Q: What surface does this nanobody cover on its target, a bacterial GNAT family acetyltransferase?

Target: MYRADGDTSTVLGAFDAERLVGTVMVGHDGHRGWVYYLAVDDRMRGTGLGQRMMAAAEDWLRANGVVKVQLMVRSGNDLVLGFYEHLGYEDANVQVRSKWLIQPTN

Starting nanobody: QVQLQESGGGLVQPGGSLRLSCAASGDIRNILAVGWYRQSPGKQRELVATINSHGKTYHVYSVKGRFTISRENAKNAWYLQMNSLKPEDTGVYYCHALSKRVGYSWGQGTQVTVSS

Predicted complex (target, then binder):
Amino acid sequence: MYRADGDTSTVLGAFDAERLVGTVMVGHDGHRGWVYYLAVDDRMRGTGLGQRMMAAAEDWLRANGVVKVQLMVRSGNDLVLGFYEHLGYEDANVQVRSKWLIQPTN
Amino acid sequence: QVQLQESGGGLVQPGGSLRLSCAASGDIRNILAVGWYRQSPGKQRELVATINSHGKTYHVYSVKGRFTISRENAKNAWYLQMNSLKPEDTGVYYCHALSKRVGYSWGQGTQVTVSS
């Protein structure tokens, strides 16, 4: 049983001097890891920062006992898919379905 | 920043034991986990074991039961006790702290050589 005896999510940041140039939001649900958000400053393209951010997120997940990580990419974003494929992420061959359990007020 | 210094490597016979140490200084408040990694000749650096800030440990399958990661809170130090060493454990062992501020720093590491 996976317990709430530690953080279930974290945000990792990368800095160039004191300037924040990358963030990754990563978490787990006691079964799988998830990367929820990865952002890299456009000026850092081609430097490998995205790869390093993902490696840090994966290290955090391993340290929390997570053996598999997943993420979602918007339909049609082939460039982002290529990035994750280069890092070893595979198509899980599933579709996401959602339902509001309580109707949003706005 | 966090500074980490590894020590305790050496030459040992198969079946022997070593204890690696990792001392931390600097801004240790943001450490989320500490890991030991190793790089064997001709291979990529690989994770060996981790311990998070709550004391939860993980050991890769190839060392489970033989290696034990631990933390000594009073000294800001982490250890890797390596028992029943095999020649395939030979490599340079690195300590790495995972923090909220993503950085890249690999020191010189400490050499472990297991041979007759």
């Amino acid at each position: 049983m996976y317990r709430a005896d530690g953080d279930t999510s974290t945000v990792l940041g990368a800095f160039d001097a004191e300037r924040l140039v990358g963030t990754v939001m990563v978490g787990h649900d006691g079964h799988r890891g998830w990367v929820y958000y990865l952002a890299v400053d456009d000026r850092m393209r081609g430097t490998g920062l995205g790869q390093r951010m993902m490696a840090a997120a994966e290290d955090w997940l391993r340290a929390n006992g997570v053996v598999k990580v997943q993420l979602m990419v918007r339909s049609g974003n082939d460039l982002v898919l290529g990035f994750y494929e280069h890092l070893g992420y595979e198509d899980a061959n599933v579709q996401v379905r959602s339902k509001w359990l309580i109707q949003p007020t706005n | 920043q966090v500074q980490l210094q590894e020590s305790g490597g050496g030459l040992v016979q198969p079946g022997g034991s070593l204890r690696l140490s990792c001392a931390a200084s600097g801004d240790i408040r943001n450490i989320l986990a500490v890991g030991w990694y190793r790089q064997s000749p001709g291979k990529q650096r690989e994770l060996v074991a981790t311990i998070n800030s709550h004391g939860k440990t993980y050991h890769v399958y190839s060392v489970k039961g033989r290696f034990t990661i631990s933390r000594e809170n009073a000294k800001n130090a982490w250890y890797l006790q390596m028992n029943s060493l095999k020649p395939e454990d030979t490599g340079v062992y690195y300590c790495h702290a995972l923090s909220k501020r993503v950085g890249y720093s690999w020191g010189q590491g400490t050499q472990v050589t297991v041979s007759s």

A: It covers a strand around target Gly13, the loop carrying Glu18, and a helix running through Ala56, Asp59 and Trp60. The binder's CDR3 lies against all three, while CDR2 meets the helix's end. Numbering is sequential along each chain, without an antibody scheme. All structures and binding outcomes here are computed rather than measured.

Q: Is R101Y+V102R likely to strengthen binding?

A: No, it probably weakens it. In CDR3, Arg101 touches target Phe15, hydrogen-bonds to Ala17's backbone and forms a salt bridge with Glu18. Val102 nestles between the target's strand and helix, pairing backbones with Gly13. The variant cannot be placed reliably, so its contacts are unknown.

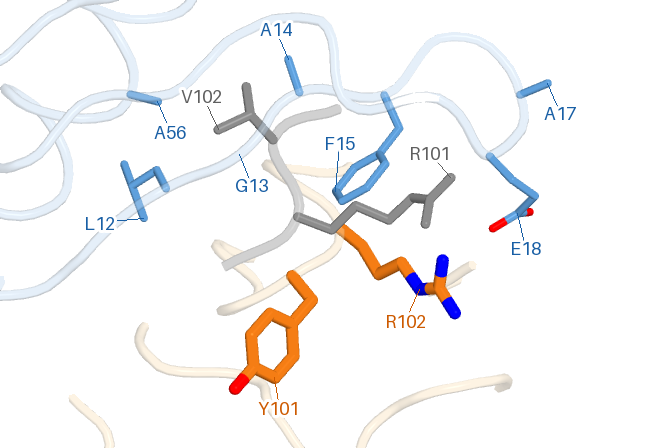
R101Y+V102R on the earlier pose near Gly13, Phe15 and Glu18, with old side chains gray, new ones orange and target residues blue. These views use one predicted model apiece and draw its polar contacts as dashes; some don't hold up in repeat predictions, and the text doesn't count them.

Q: Does R101Y alone affect binding?

A: It seems to: predicted binding weakens, with no dependable pose. Tyrosine lacks the positive charge that pairs with target Glu18, a plausible cause.

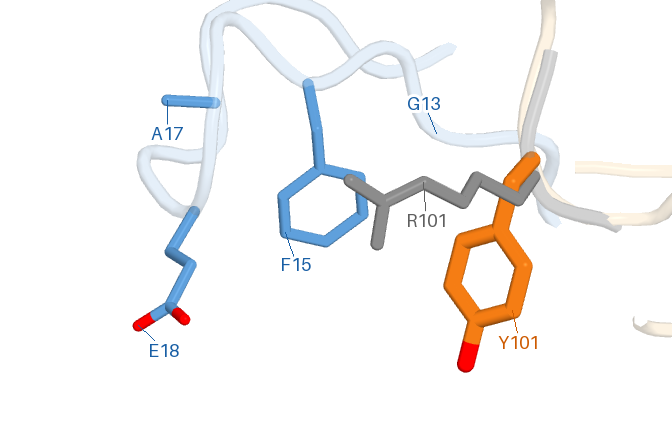
R101Y beside target Phe15, Ala17 and Glu18.

Q: How does A33T+L98R alter recognition?

A: Predicted recognition worsens, and placement is uncertain. Ala33 in CDR1 only grazes target Ala63, while Leu98 in CDR3 rests on Ala56, Asp59 and Trp60. Arginine may suit that largely nonpolar patch poorly, though either replacement could be responsible.

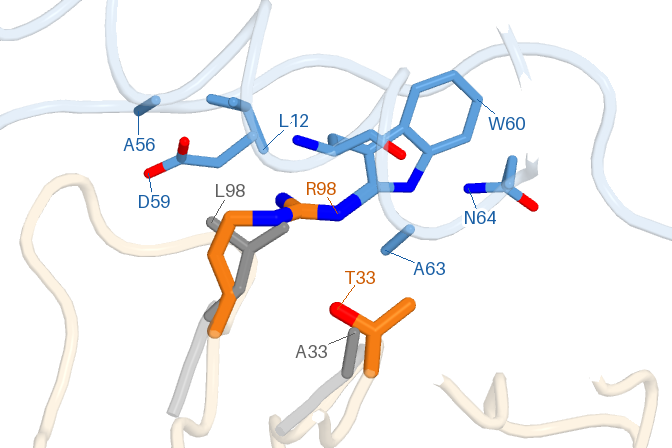
A33T+L98R near target Ala56, Asp59, Trp60 and Ala63.

Q: Keep, cut or indifferent on L32V+H54T?

A: Cut; modelled binding worsens. Leu32 in CDR1 leans on target Trp60, and His54 in CDR2 brushes the Asp5 to Asp7 loop. Shorter side chains may fall short of these partners, but no clear pose emerges to show it.

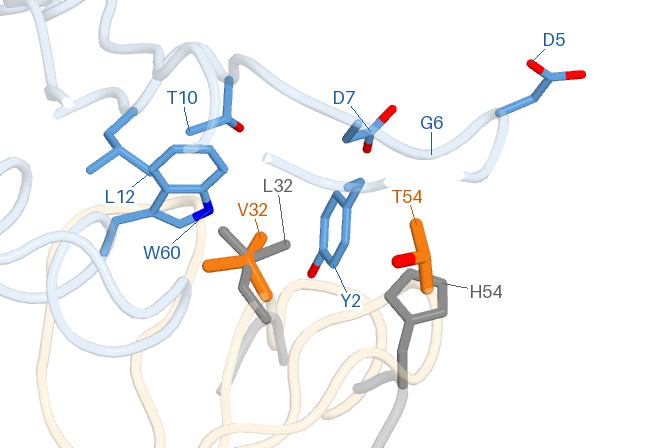
L32V+H54T near target Asp5, Gly6, Asp7 and Trp60.

Q: Is A33R+R101Y likely to strengthen binding?

A: No, it probably weakens it, leaving the pose unresolved. R101Y already does harm alone, and a long arginine where Ala33 skims target Ala63 brings no rescue.

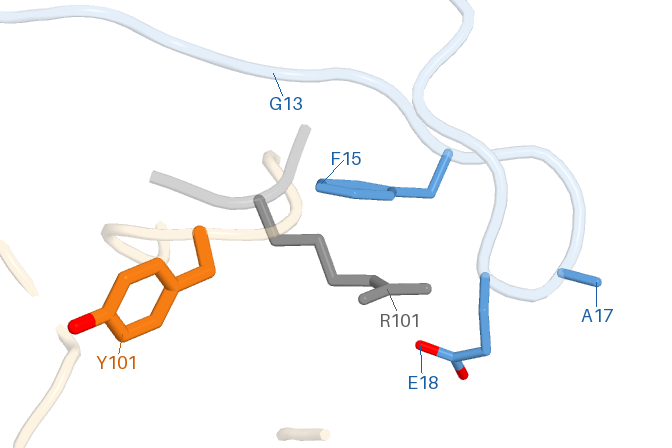
R101Y on the earlier pose, near target Phe15 and Glu18.

Q: Tell me whether L98I+K100R affects binding.

A: It seems to: predicted binding improves, making this the current lead. Ile98 keeps target Asp59 and Trp60 but leaves Ala56. Arg100 retains lysine's backbone hydrogen bond with target Gly13. Binder His96 gains a hydrogen bond to Asp59, while Arg101 loses its bond to Ala17. Neither replacement can be credited separately.

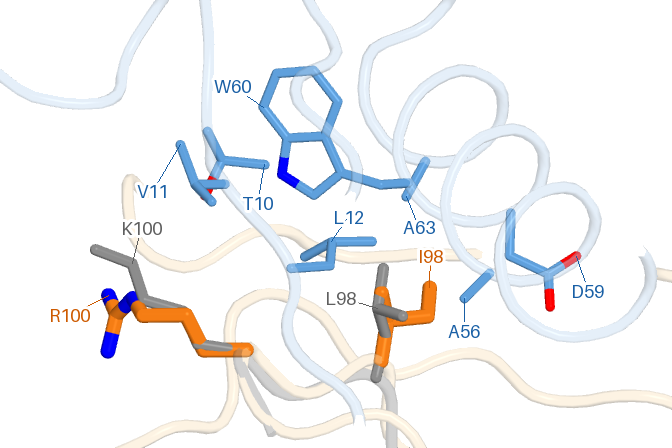
L98I+K100R near target Val11, Leu12, Asp59 and Trp60.

Q: How does Y104S alter recognition?

A: Predicted recognition is essentially unchanged, so the current lead stays. Tyr104 in CDR3 has no lasting contact, and serine barely reaches target Asp59, so little seems lost or gained.

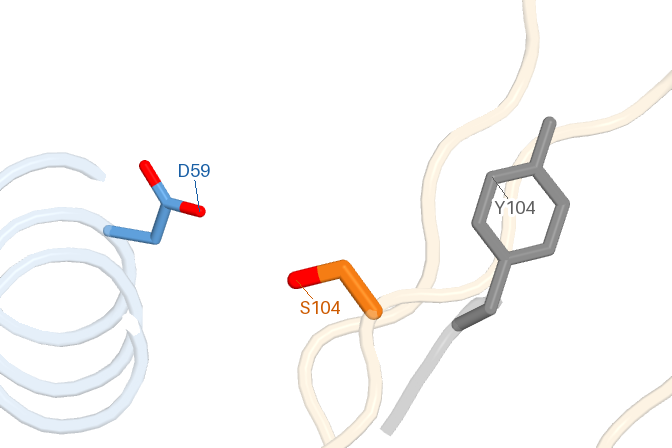
Y104S near target Asp59.

Q: What is the call on R101L+V102H?

A: Cut; modelled binding worsens sharply, without a trustworthy pose. Leucine replaces the charged arginine lying on target Phe15. Histidine brings a polar ring where valine fits among target Leu12, Ala14, Met53 and Ala56, and may crowd them.

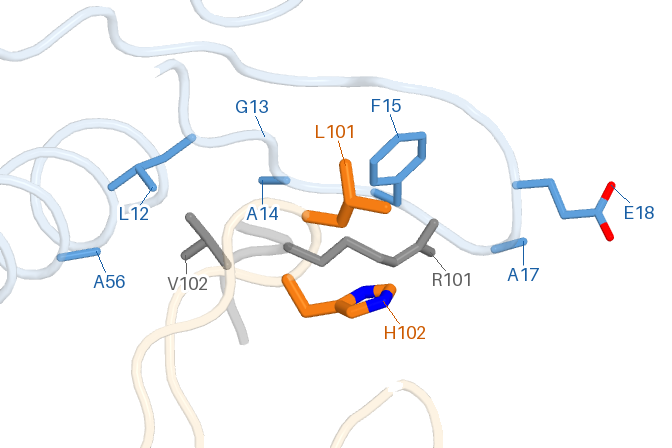
R101L+V102H near target Leu12, Ala14, Phe15 and Ala56.

Q: Is N52L+V102S likely to strengthen binding?

A: No, it probably weakens it greatly, and the binder has no settled position. In CDR2, leucine cannot reproduce Asn52's side-chain hydrogen bonding to target Asn64. Serine offers less nonpolar surface than Val102. Both could matter.

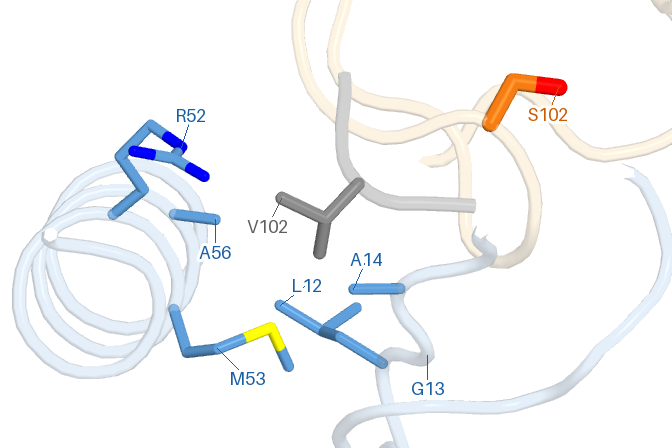
V102S on the earlier pose, near target Leu12, Ala14 and Ala56.

Q: Does V102T affect binding?

A: It seems to: predicted binding weakens greatly, with no credible pose. Threonine is nearly valine's shape but trades a methyl for a hydroxyl. That suggests the hollow between target Leu12 and Ala56 needs nonpolar character as well as fit.

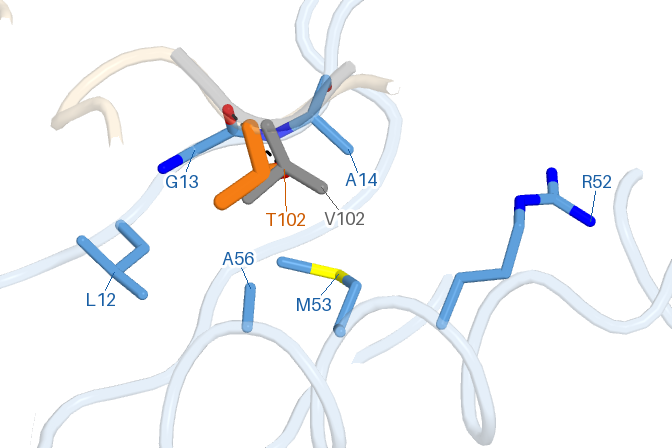
V102T among target Leu12, Ala14, Met53 and Ala56.

Q: How does K56S+R100S alter recognition?

A: Predicted recognition worsens. In CDR2, Lys56's faint contact with target Asn64 gives way to an equally faint one between serine and Asp5. Ser100 keeps the backbone bond to Gly13. These contacts explain little, though losing two positive charges near an acidic surface may matter.

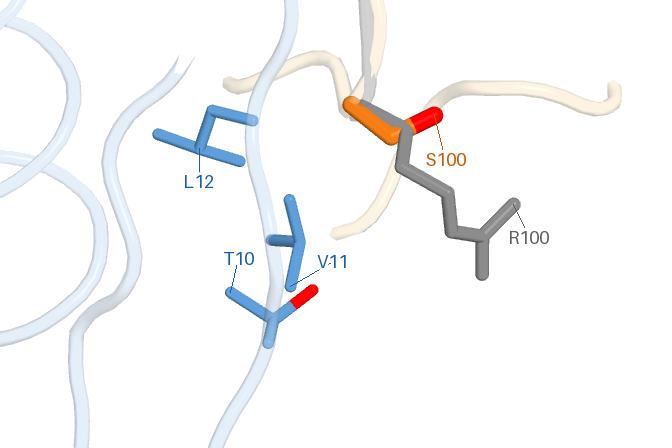
R100S beside target Thr10, Val11 and Leu12.

Q: Keep, cut or indifferent on I98Y+R100W?

A: Cut; modelled binding is much worse, and the pose is uncertain. Large rings replace both the isoleucine against target Asp59 and Trp60 and the arginine paired with Gly13, possibly overcrowding the interface.

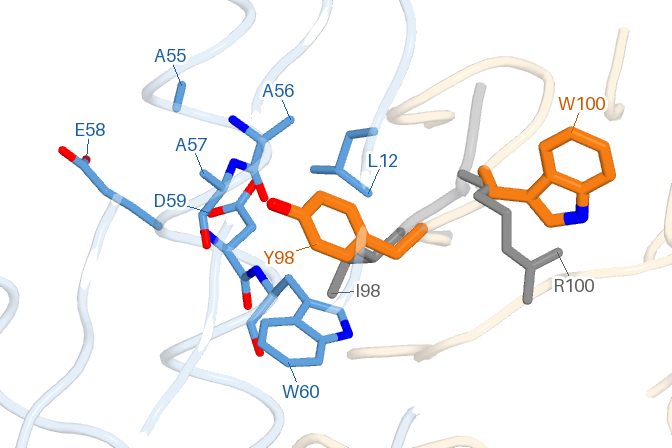
I98Y+R100W on the earlier pose, near target Leu12, Asp59 and Trp60.

Q: Is I98F likely to strengthen binding?

A: No, it probably weakens it severely, with no reliable placement. Phenylalanine is nonpolar like isoleucine, so its bulk and shape against target Asp59 and Trp60 are the likelier problem.

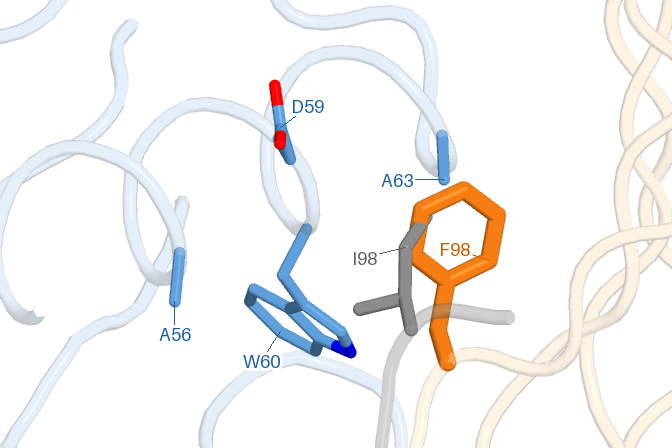
I98F near target Ala56, Asp59 and Trp60.

Q: Tell me whether G103Y affects binding.

A: It seems to: predicted binding improves, and this becomes the current lead. Neither residue at this CDR3 position steadily touches the target. Elsewhere, binder Lys56, Tyr58 and Tyr104 settle against target Asn64, Arg62 and Leu49, respectively. His96 loses its bond to Asp59, and Val102 loses Met53. The benefit looks indirect, perhaps because replacing flexible glycine steadies the loop.

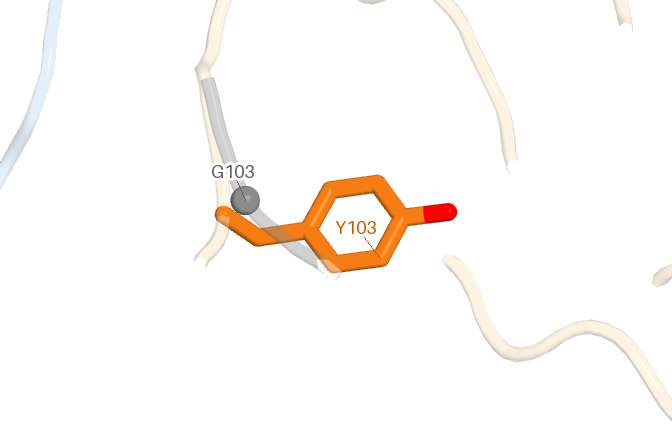
G103Y, with no target residue close enough to be drawn.

Q: How does S53N+Y104S alter recognition?

A: Predicted recognition improves, and both join the current lead. Position 53 in CDR2 makes no steady contact before or after. Tyr104, now lying against target Leu49 and Arg52, becomes a serine that hydrogen-bonds to Arg52. Y104S was neutral earlier, so the gain may depend on neighbouring Tyr103 or on S53N.

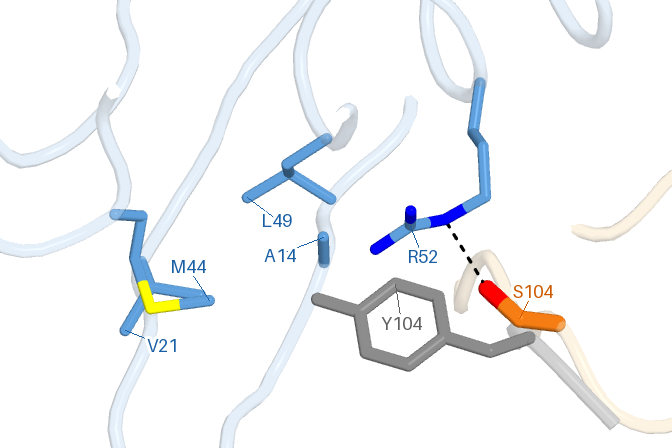
Y104S near target Leu49 and Arg52.

Q: What is the call on G55E+V102T?

A: Cut; modelled binding worsens sharply. Position 55 in CDR2 stays without steady contact. Thr102 still meets the target strand and bonds to Gly13's backbone, but loses Ala56, consistent with a nonpolar preference. Binder Tyr37, Asn52 and Lys56 lose contacts with target Asp59, Ala63 and Asn64, respectively, while Thr50, His54 and Tyr58 gain ones with Ala63, Asp7 and Gly65.

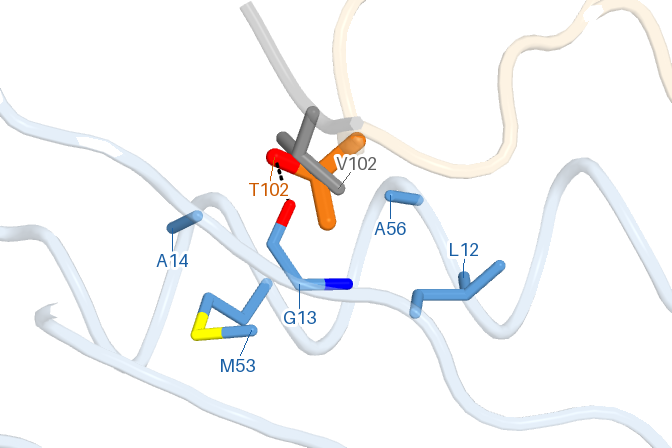
V102T near target Leu12, Gly13, Ala14 and Ala56.

Q: Is I98T likely to strengthen binding?

A: No, it probably weakens it greatly. Threonine still touches target Asp59 and Trp60, but the surrounding contacts shift as in the previous step, including loss of binder Tyr37's hydrogen bond to Asp59. A smaller, polar side chain may seat the binder less well.

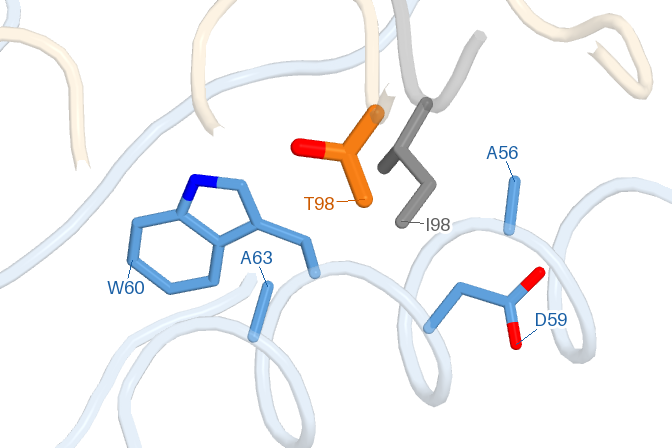
I98T near target Ala56, Asp59 and Trp60.

Q: Which design comes out best?

A: The one carrying S53N+L98I+K100R+G103Y+Y104S. It is predicted to bind far better than the start, with moderate confidence in the modelled interface.

Final nanobody: QVQLQESGGGLVQPGGSLRLSCAASGDIRNILAVGWYRQSPGKQRELVATINNHGKTYHVYSVKGRFTISRENAKNAWYLQMNSLKPEDTGVYYCHAISRRVYSSWGQGTQVTVSS

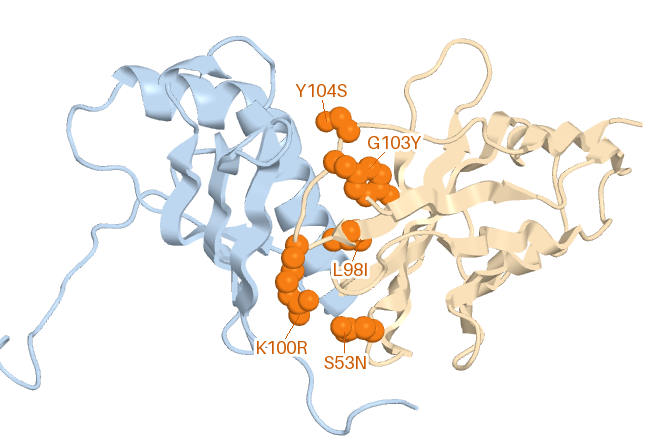
The final complex, with the target pale blue, the binder pale orange and side chains changed from the start as orange spheres.

Q: What does this target want from a binder?

A: The predictions favor a CDR3 that pairs with target Gly13 through the backbone at positions 100 and 102 and sets aliphatic side chains against the helix. That means valine at 102, between target Leu12 and Ala56, and isoleucine or leucine at 98, against Trp60. They also favor arginine at 101, facing target Phe15 and Glu18, and tyrosine at 103, apparently as indirect support.

Arg100, Asn53 and Ser104 appear in the best design but improve predictions only alongside other replacements. Around the core, it retains binder Leu32 on target Trp60 and hydrogen bonds from framework Tyr37 to Asp59 and from Asn52 to Asn64, none tested alone.

The clearest things to avoid are threonine at 98 or 102, an aromatic ring at 98, and tyrosine at 101.